The target was a KilA-N domain-containing protein. Its binding site was almost entirely helical, a surface of aromatic and aliphatic side chains interspersed with polar and charged ones.

Target sequence: MNAVGITSRSGRGGGTYAHSDIAFEFASWISPEFKLYIIQDYQRLKQEEAYKNQIEWRANRYLSKLNYGFQTDAVKEHIVPTITPAQQRYAYANEADLVNVAVFGMTAKQFQKQFPNKEGNLRDNASIEELLVINNIQLLNSEMIKSGIDSPTRLKELNRIAKEQYQTLVNNNQKALQELKKLDNK

The starting design was a three-helix minibinder of 65 residues: EISVKELEKEFEKRVKGVKLKPLLSKFFKIVIKAYENTDDKLDKAAFKLAMIYAIANTEFFKKLQ

Computed backbone of the complex, before any changes:
């Protein structure tokens, strides 16, 4: 299973400033008119220095919590009734590992073994592009569970989708950064 | 400044014809409720940003079909 990428990021929170630019990257996908609306509102928030890093952290934290909840609800409703009590003990962890393998090519345990000196879990060490992919993959996995798609099929399809989305995000980041530099000159 | 009403209009426009519209609409409605249910300035800004991410994600889900 090919991962989209886990790369070490140097720096002590360098990803935080990259996170603040993500909204502009997505805006460039939508339309010039919508992009202008987002830029105007986001520029105001960005200028509030005390809130800049916390706003993006809170948004990503909330999205992760919400999408994980959708996944655990789907597991509770559609998987837990079909397995033994012994298997129920691991059902939620197995789904978290399925998503981790689909996106990163490794389980949480494998990450700790490969990177024992890094603080935090897999998600804490992911790039913003990887975090956005995970959030979307968790949402898709939740729907596939509800639709009764088996675990091996979900893993294969989610990995394919994760690679496609990751590449799209990386390609679009370069274009959005150029547009953002033009706006910052004013 | 863009309003939640304007963000909701843009979301509805972009989610039209997307196979997973029921799921994406449920997600977006929950974020709107979170925005409405807090007085915390940082949370309100974060929930509005989450709506912007949700709007952008409609394009991703549209490409999957």
């Amino acid at each position: 299973m090919n991962a989209v990428g886990i790369t070490s990021r140097s720096g002590r929170g360098g990803g935080t400033y990259a996170h603040s630019d993500i909204a502009f990257e997505f805006a460039s996908w939508i339309s010039p008119e919508f992009k202008l609306y987002i830029i105007q509102d986001y520029q105001r928030l960005k200028q509030e220095e005390a809130y800049k890093n916390q706003i993006e952290w809170r948004a990503n934290r909330y999205l992760s919590k919400l999408n994980y909840g959708f996944q655990t609800d789907a597991v509770k409703e559609h998987i837990v009734p079909t397995i033994t009590p012994a298997q129920q003990r691991y059902a939620y962890a197995n789904e978290a590992d399925l998503v981790n393998v689909a996106v990163f090519g490794m389980t949480a345990k494998q990450f700790q073994k490969q990177f024992p000196n890094k603080e935090g879990n897999l998600r804490d060490n992911a790039s913003i592009e990887e975090l956005l992919v995970i959030n979307n993959i968790q949402l898709l996995n939740s729907e596939m569970i509800k639709s009764g798609i088996d675990s091996p099929t979900r893993l294969k399809e989610l990995n394919r989708i994760a690679k496609e989305q990751y590449q799209t995000l990386v390609n679009n980041n370069q274009k959005a950064l150029q547009e953002l530099k033009k706006l910052d000159n004013k | 400044e863009i309003s939640v009403k304007e963000l909701e209009k843009e979301f509805e426009k972009r989610v039209k014809g997307v196979k997973l519209k029921p799921l994406l609409s449920k997600f977006f409605k929950i974020v709107i409720k979170a925005y409405e249910n807090t007085d915390d300035k940082l949370d309100k800004a974060a929930f509005k940003l989450a709506m912007i991410y949700a709007i952008a994600n409609t394009e991703f889900f549209k490409k999957l079909q």

All structures and effects on binding described here came from computation, and none was measured. Each mutant was made from the best binder so far, called the working design, and replaced it only if it ranked higher.

The first mutant carried L42F. Early in the binder's third helix, L42 lay against target residues Y51, Q54, I55 and R58. Predicted binding was weaker. The mutant could not be placed reliably on the target, but a rigid ring may fit this space less well than a branched leucine.

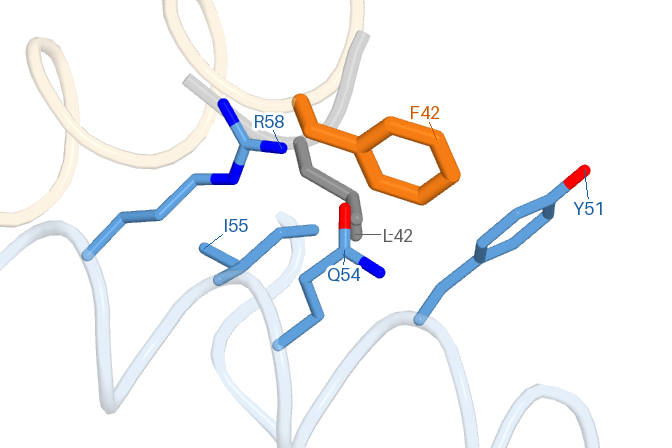
L42F beside target Y51, Q54, I55 and R58, with the old side chain gray, the new one orange and target residues blue. In every panel, a dashed line is a polar contact in that particular model; the text goes by what most predictions agree on, which may be fewer bonds.

I55W enlarged a third-helix residue that only grazed target I30 and F34. Computed binding went down, and the bound arrangement was uncertain. A light contact need not mean spare room, and tryptophan may have been too bulky here.

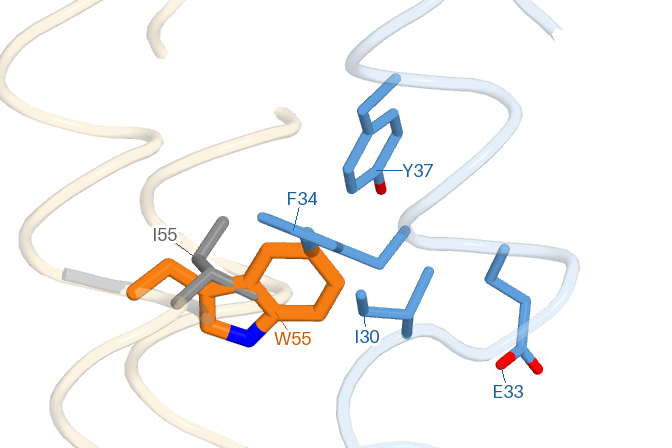
I55W near target I30, E33, F34 and Y37.

L24S+K48R changed a second-helix leucine that brushed target L139 and a third-helix lysine with no steady partner on the target. The predicted loss was large, and no dependable complex emerged. Serine may have weakened the binder's own hydrophobic packing, although the effects of the two edits could not be separated.

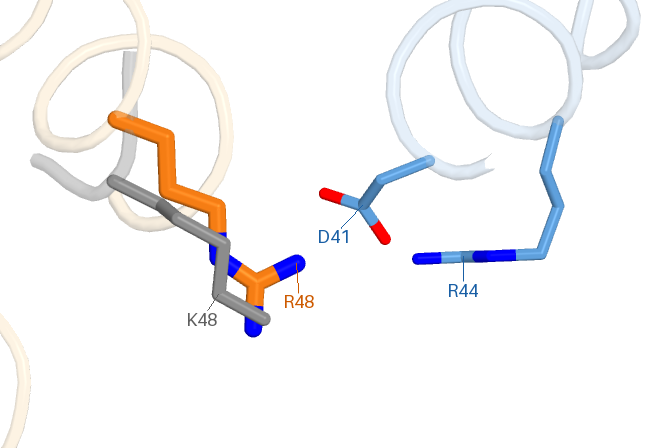
K48R, overlaid on the working design's pose, near target D41 and R44.

A56K put a long, charged side chain on the third helix, where alanine had rested against target F26. Predicted affinity decreased sharply. The new contacts were unresolved, but lysine would plausibly crowd the ring and bring a charge into nonpolar surroundings.

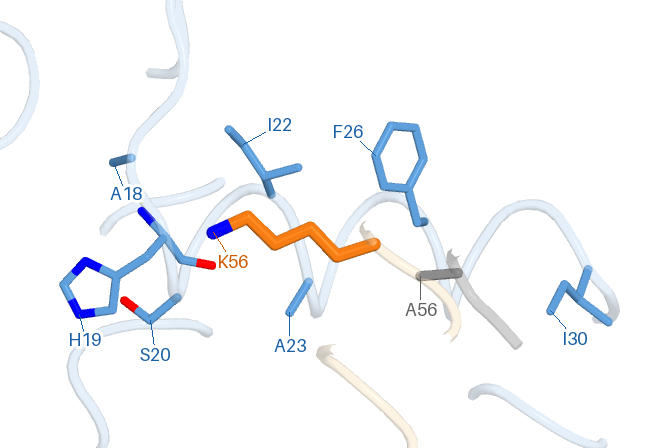
A56K among target residues including I22, A23, F26 and I30.

D43Q replaced a third-helix aspartate that formed a salt bridge with target R58. The edit was predicted to be very harmful and left the binder's position in doubt. Glutamine can form hydrogen bonds but cannot balance an arginine's charge, which probably mattered here.

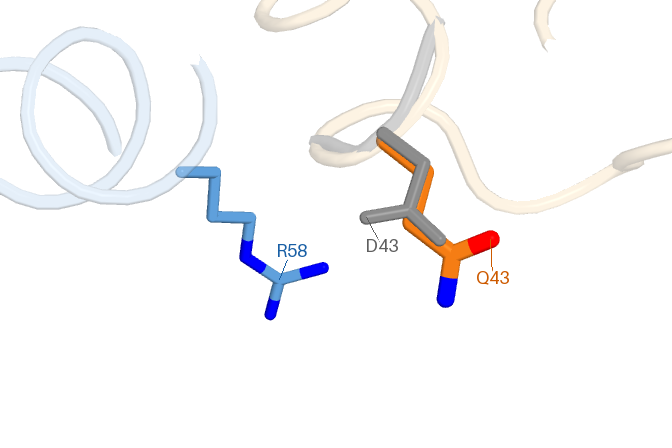
D43Q, overlaid on the working design's pose, beside target R58.

L7H+E10F altered two first-helix residues that both touched target F34. Computed binding fell steeply, with no trustworthy structure to show why. Histidine might make a poorer nonpolar contact than leucine, or phenylalanine might crowd the target's ring, but neither edit could be blamed alone.

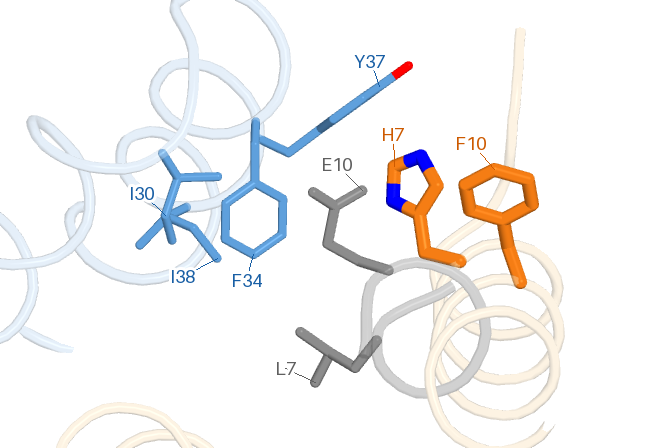
L7H+E10F, overlaid on the working design's pose, near target I30, F34, Y37 and I38.

In the second helix, L23K replaced a leucine that contacted target L139 and E143. Predicted binding was weaker, and the mutant's placement was unsure. Although lysine could in principle pair with the glutamate, leucine's nonpolar contact was apparently worth more.

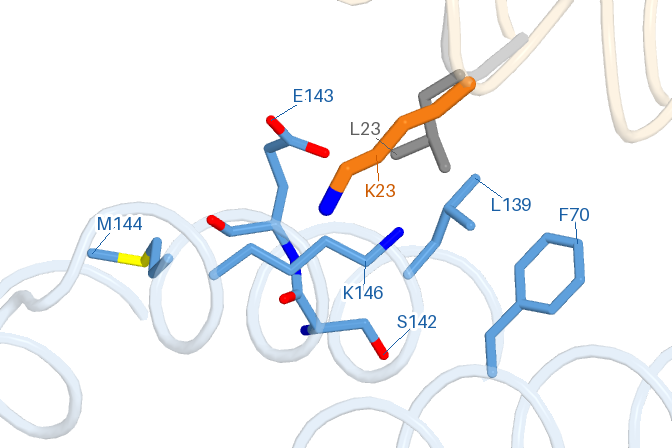
L23K, overlaid on the working design's pose, near target F70, L139, E143 and K146.

E10W changed only the first-helix glutamate that leaned on target F34. A large predicted loss followed, without a reliable model of the complex. Both mutants with an aromatic residue at binder position 10 had fared badly, suggesting that a large ring fits poorly there despite the aromatic neighbor.

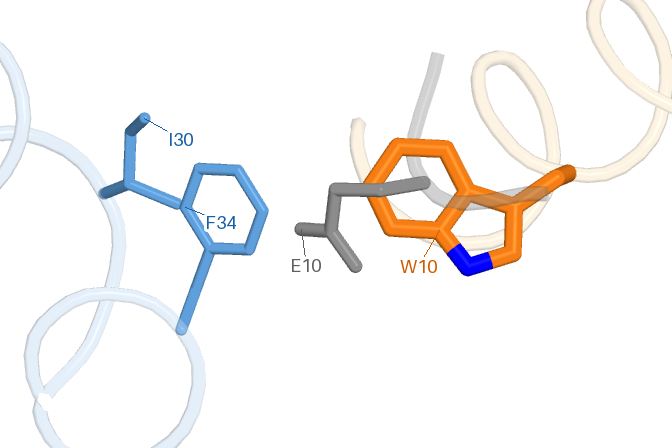
E10W, overlaid on the working design's pose, beside target I30 and F34.

F60I exchanged a ring for a branched side chain late in the third helix, where phenylalanine touched target Q165. The edit was predicted to be harmless but offered no clear gain, so it was not kept. Isoleucine retained that contact and also reached target W29, suggesting that a smaller hydrophobic residue could do similar work.

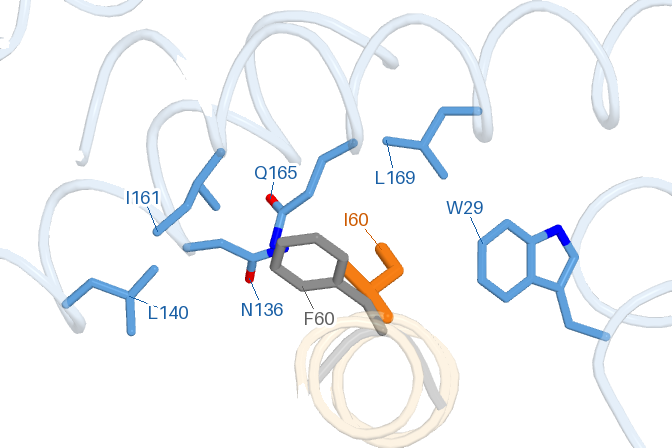
F60I among target residues including W29, I161 and Q165.

D40Q neutralized an aspartate in the loop before the third helix, the binder's other salt-bridge partner for target R58. Predicted affinity decreased greatly. No bound structure could be assigned with confidence, but the result suggested that the negative charge in this loop helped secure the starting design.

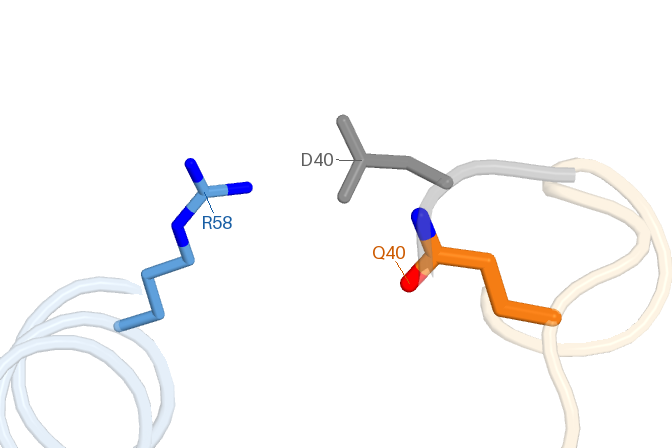
D40Q, overlaid on the working design's pose, beside target R58.

R14N shortened a first-helix arginine that lay along target I30 and hydrogen-bonded to its backbone. Computed binding went down, and the new geometry was unclear. Asparagine can also donate a hydrogen bond, but it was probably too short to span the same gap.

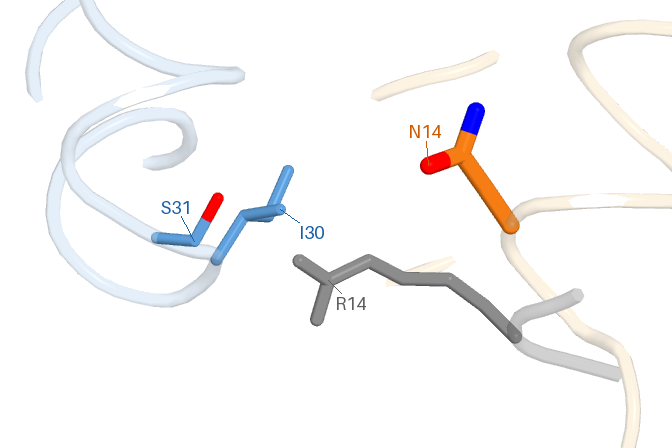
R14N, overlaid on the working design's pose, near target I30 and S31.

D43E added one methylene group to the third-helix acid paired with target R58. Predicted binding was stronger, and this mutant became the working design. Glutamate kept the salt bridge, while binder D40 lost its own bridge to that arginine and binder A46 lost contact with target I55. The longer acid may have met the arginine more favorably, though the contacts alone did not explain the gain.

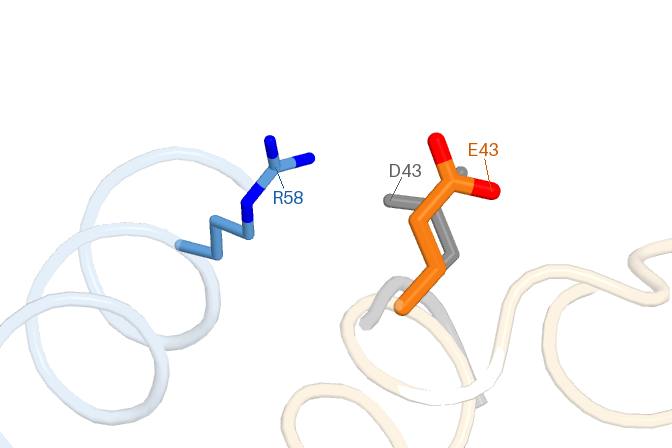
D43E beside target R58.

L20N+L42E made two leucines polar: binder L20, in a loop against target E143, and binder L42, against target Y51, Q54, I55 and R58. The pair was predicted to be very harmful, and its contacts could not be established. Lost hydrophobic packing was a likely cause, with each edit's share unknown.

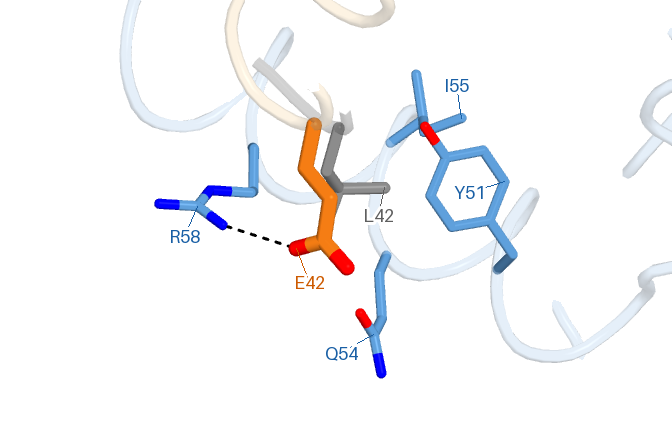
L42E beside target Y51, Q54, I55 and R58.

I52L+F60Y made two conservative changes in the third helix, where I52 touched target I38 and F60 now touched target N136, I161 and Q165. Predicted binding was much weaker, and the complex was poorly defined. Either the shifted branch of leucine or the added hydroxyl of tyrosine could have disturbed a close fit.

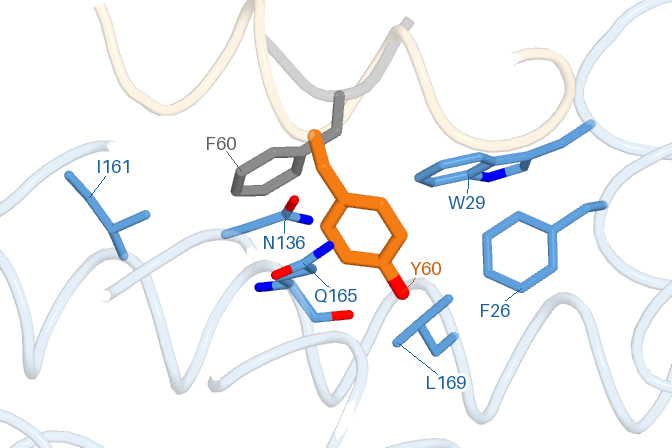
F60Y, overlaid on the working design's pose, near target W29, N136, I161 and Q165.

V31I+E43D enlarged a second-helix valine that only skimmed target Y62 and L66, and restored aspartate at the salt bridge with target R58. Computed binding went up, and both edits were carried forward. Binder I31 settled against target Y62, and binder D43 and D40 both paired with the arginine. Binder F27 also gained contact with target L139, as did binder E59 with target W29. Because this mutant differed from the start only by V31I, its advantage over the start belonged to isoleucine, whose extra carbon probably filled space beside the tyrosine.

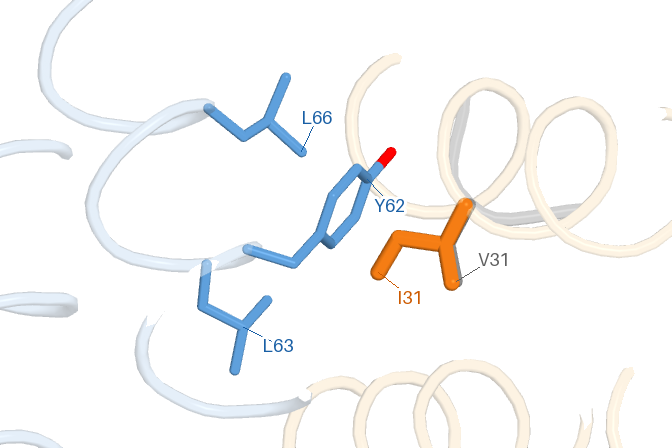
V31I near target Y62, L63 and L66.

D40P placed proline in the binder loop where aspartate was again paired with target R58. Predicted affinity decreased sharply, and no convincing bound arrangement was found. As with D40Q, removal of the charge was a plausible cause, and proline may also have distorted the loop.

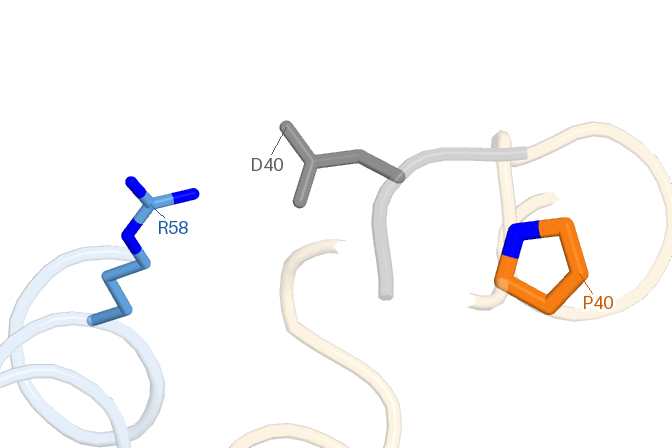
D40P, overlaid on the working design's pose, beside target R58.

F27Q put a polar amide in place of a second-helix ring that contacted target L63, L66, N67, F70 and L139. The edit was predicted to be helpful and was kept. Glutamine stayed against target F70 and formed a hydrogen bond to target N67. Satisfying that polar side chain may have outweighed the nonpolar contacts given up.

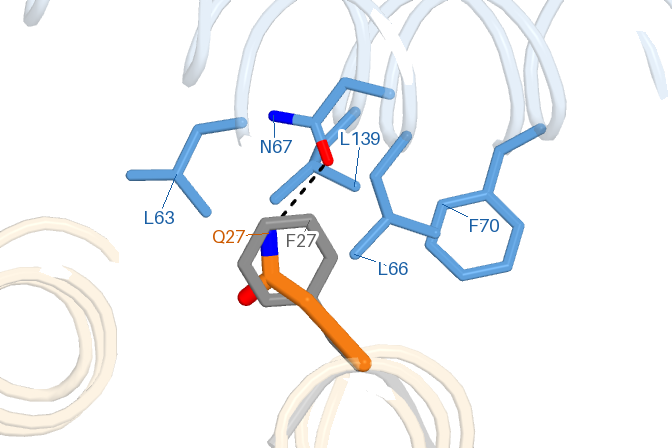
F27Q among target L63, L66, N67, F70 and L139.

The best design overall differed from the start by F27Q+V31I, and its predicted binding was far stronger, with a confidently modelled interface.

Final sequence: EISVKELEKEFEKRVKGVKLKPLLSKQFKIIIKAYENTDDKLDKAAFKLAMIYAIANTEFFKKLQ

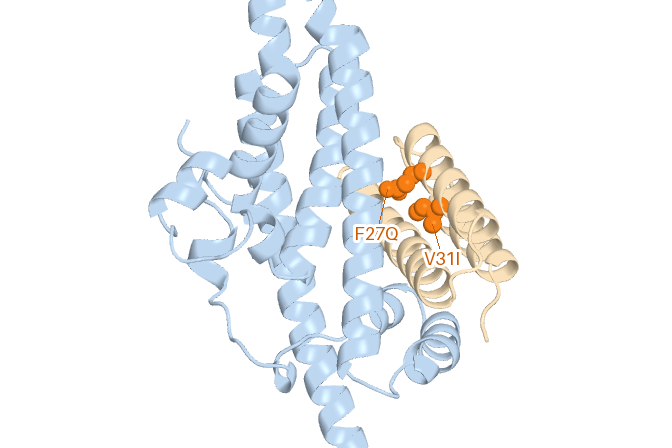
The final complex, with the target pale blue, the binder pale orange and the side chains from F27Q+V31I as orange spheres.

For this target, the predictions favored a binder whose third helix supplied a long, mostly hydrophobic face. Binder L42 and L49 covered the area around target I55, binder Y53 and A56 met target F26, and binder F61 and L64 met target L140. Hydrogen bonds joined binder Y53 to target N60 and binder N57 to target N136. Among the variants tried, leucine suited binder position 42 and a small side chain suited 56, while 60 accepted phenylalanine or isoleucine.

On the second helix, the predictions favored leucine at 23, isoleucine at 31 against target Y62, and glutamine at 27 to bond with target N67. They also favored acids at binder positions 40 and 43 near target R58, and a long hydrogen-bond donor at 14 to reach the backbone of target I30. The changes to avoid in the binder were removal of either acid's charge, lysine at 23 or 56, and large aromatic rings at 10, 42 or 55.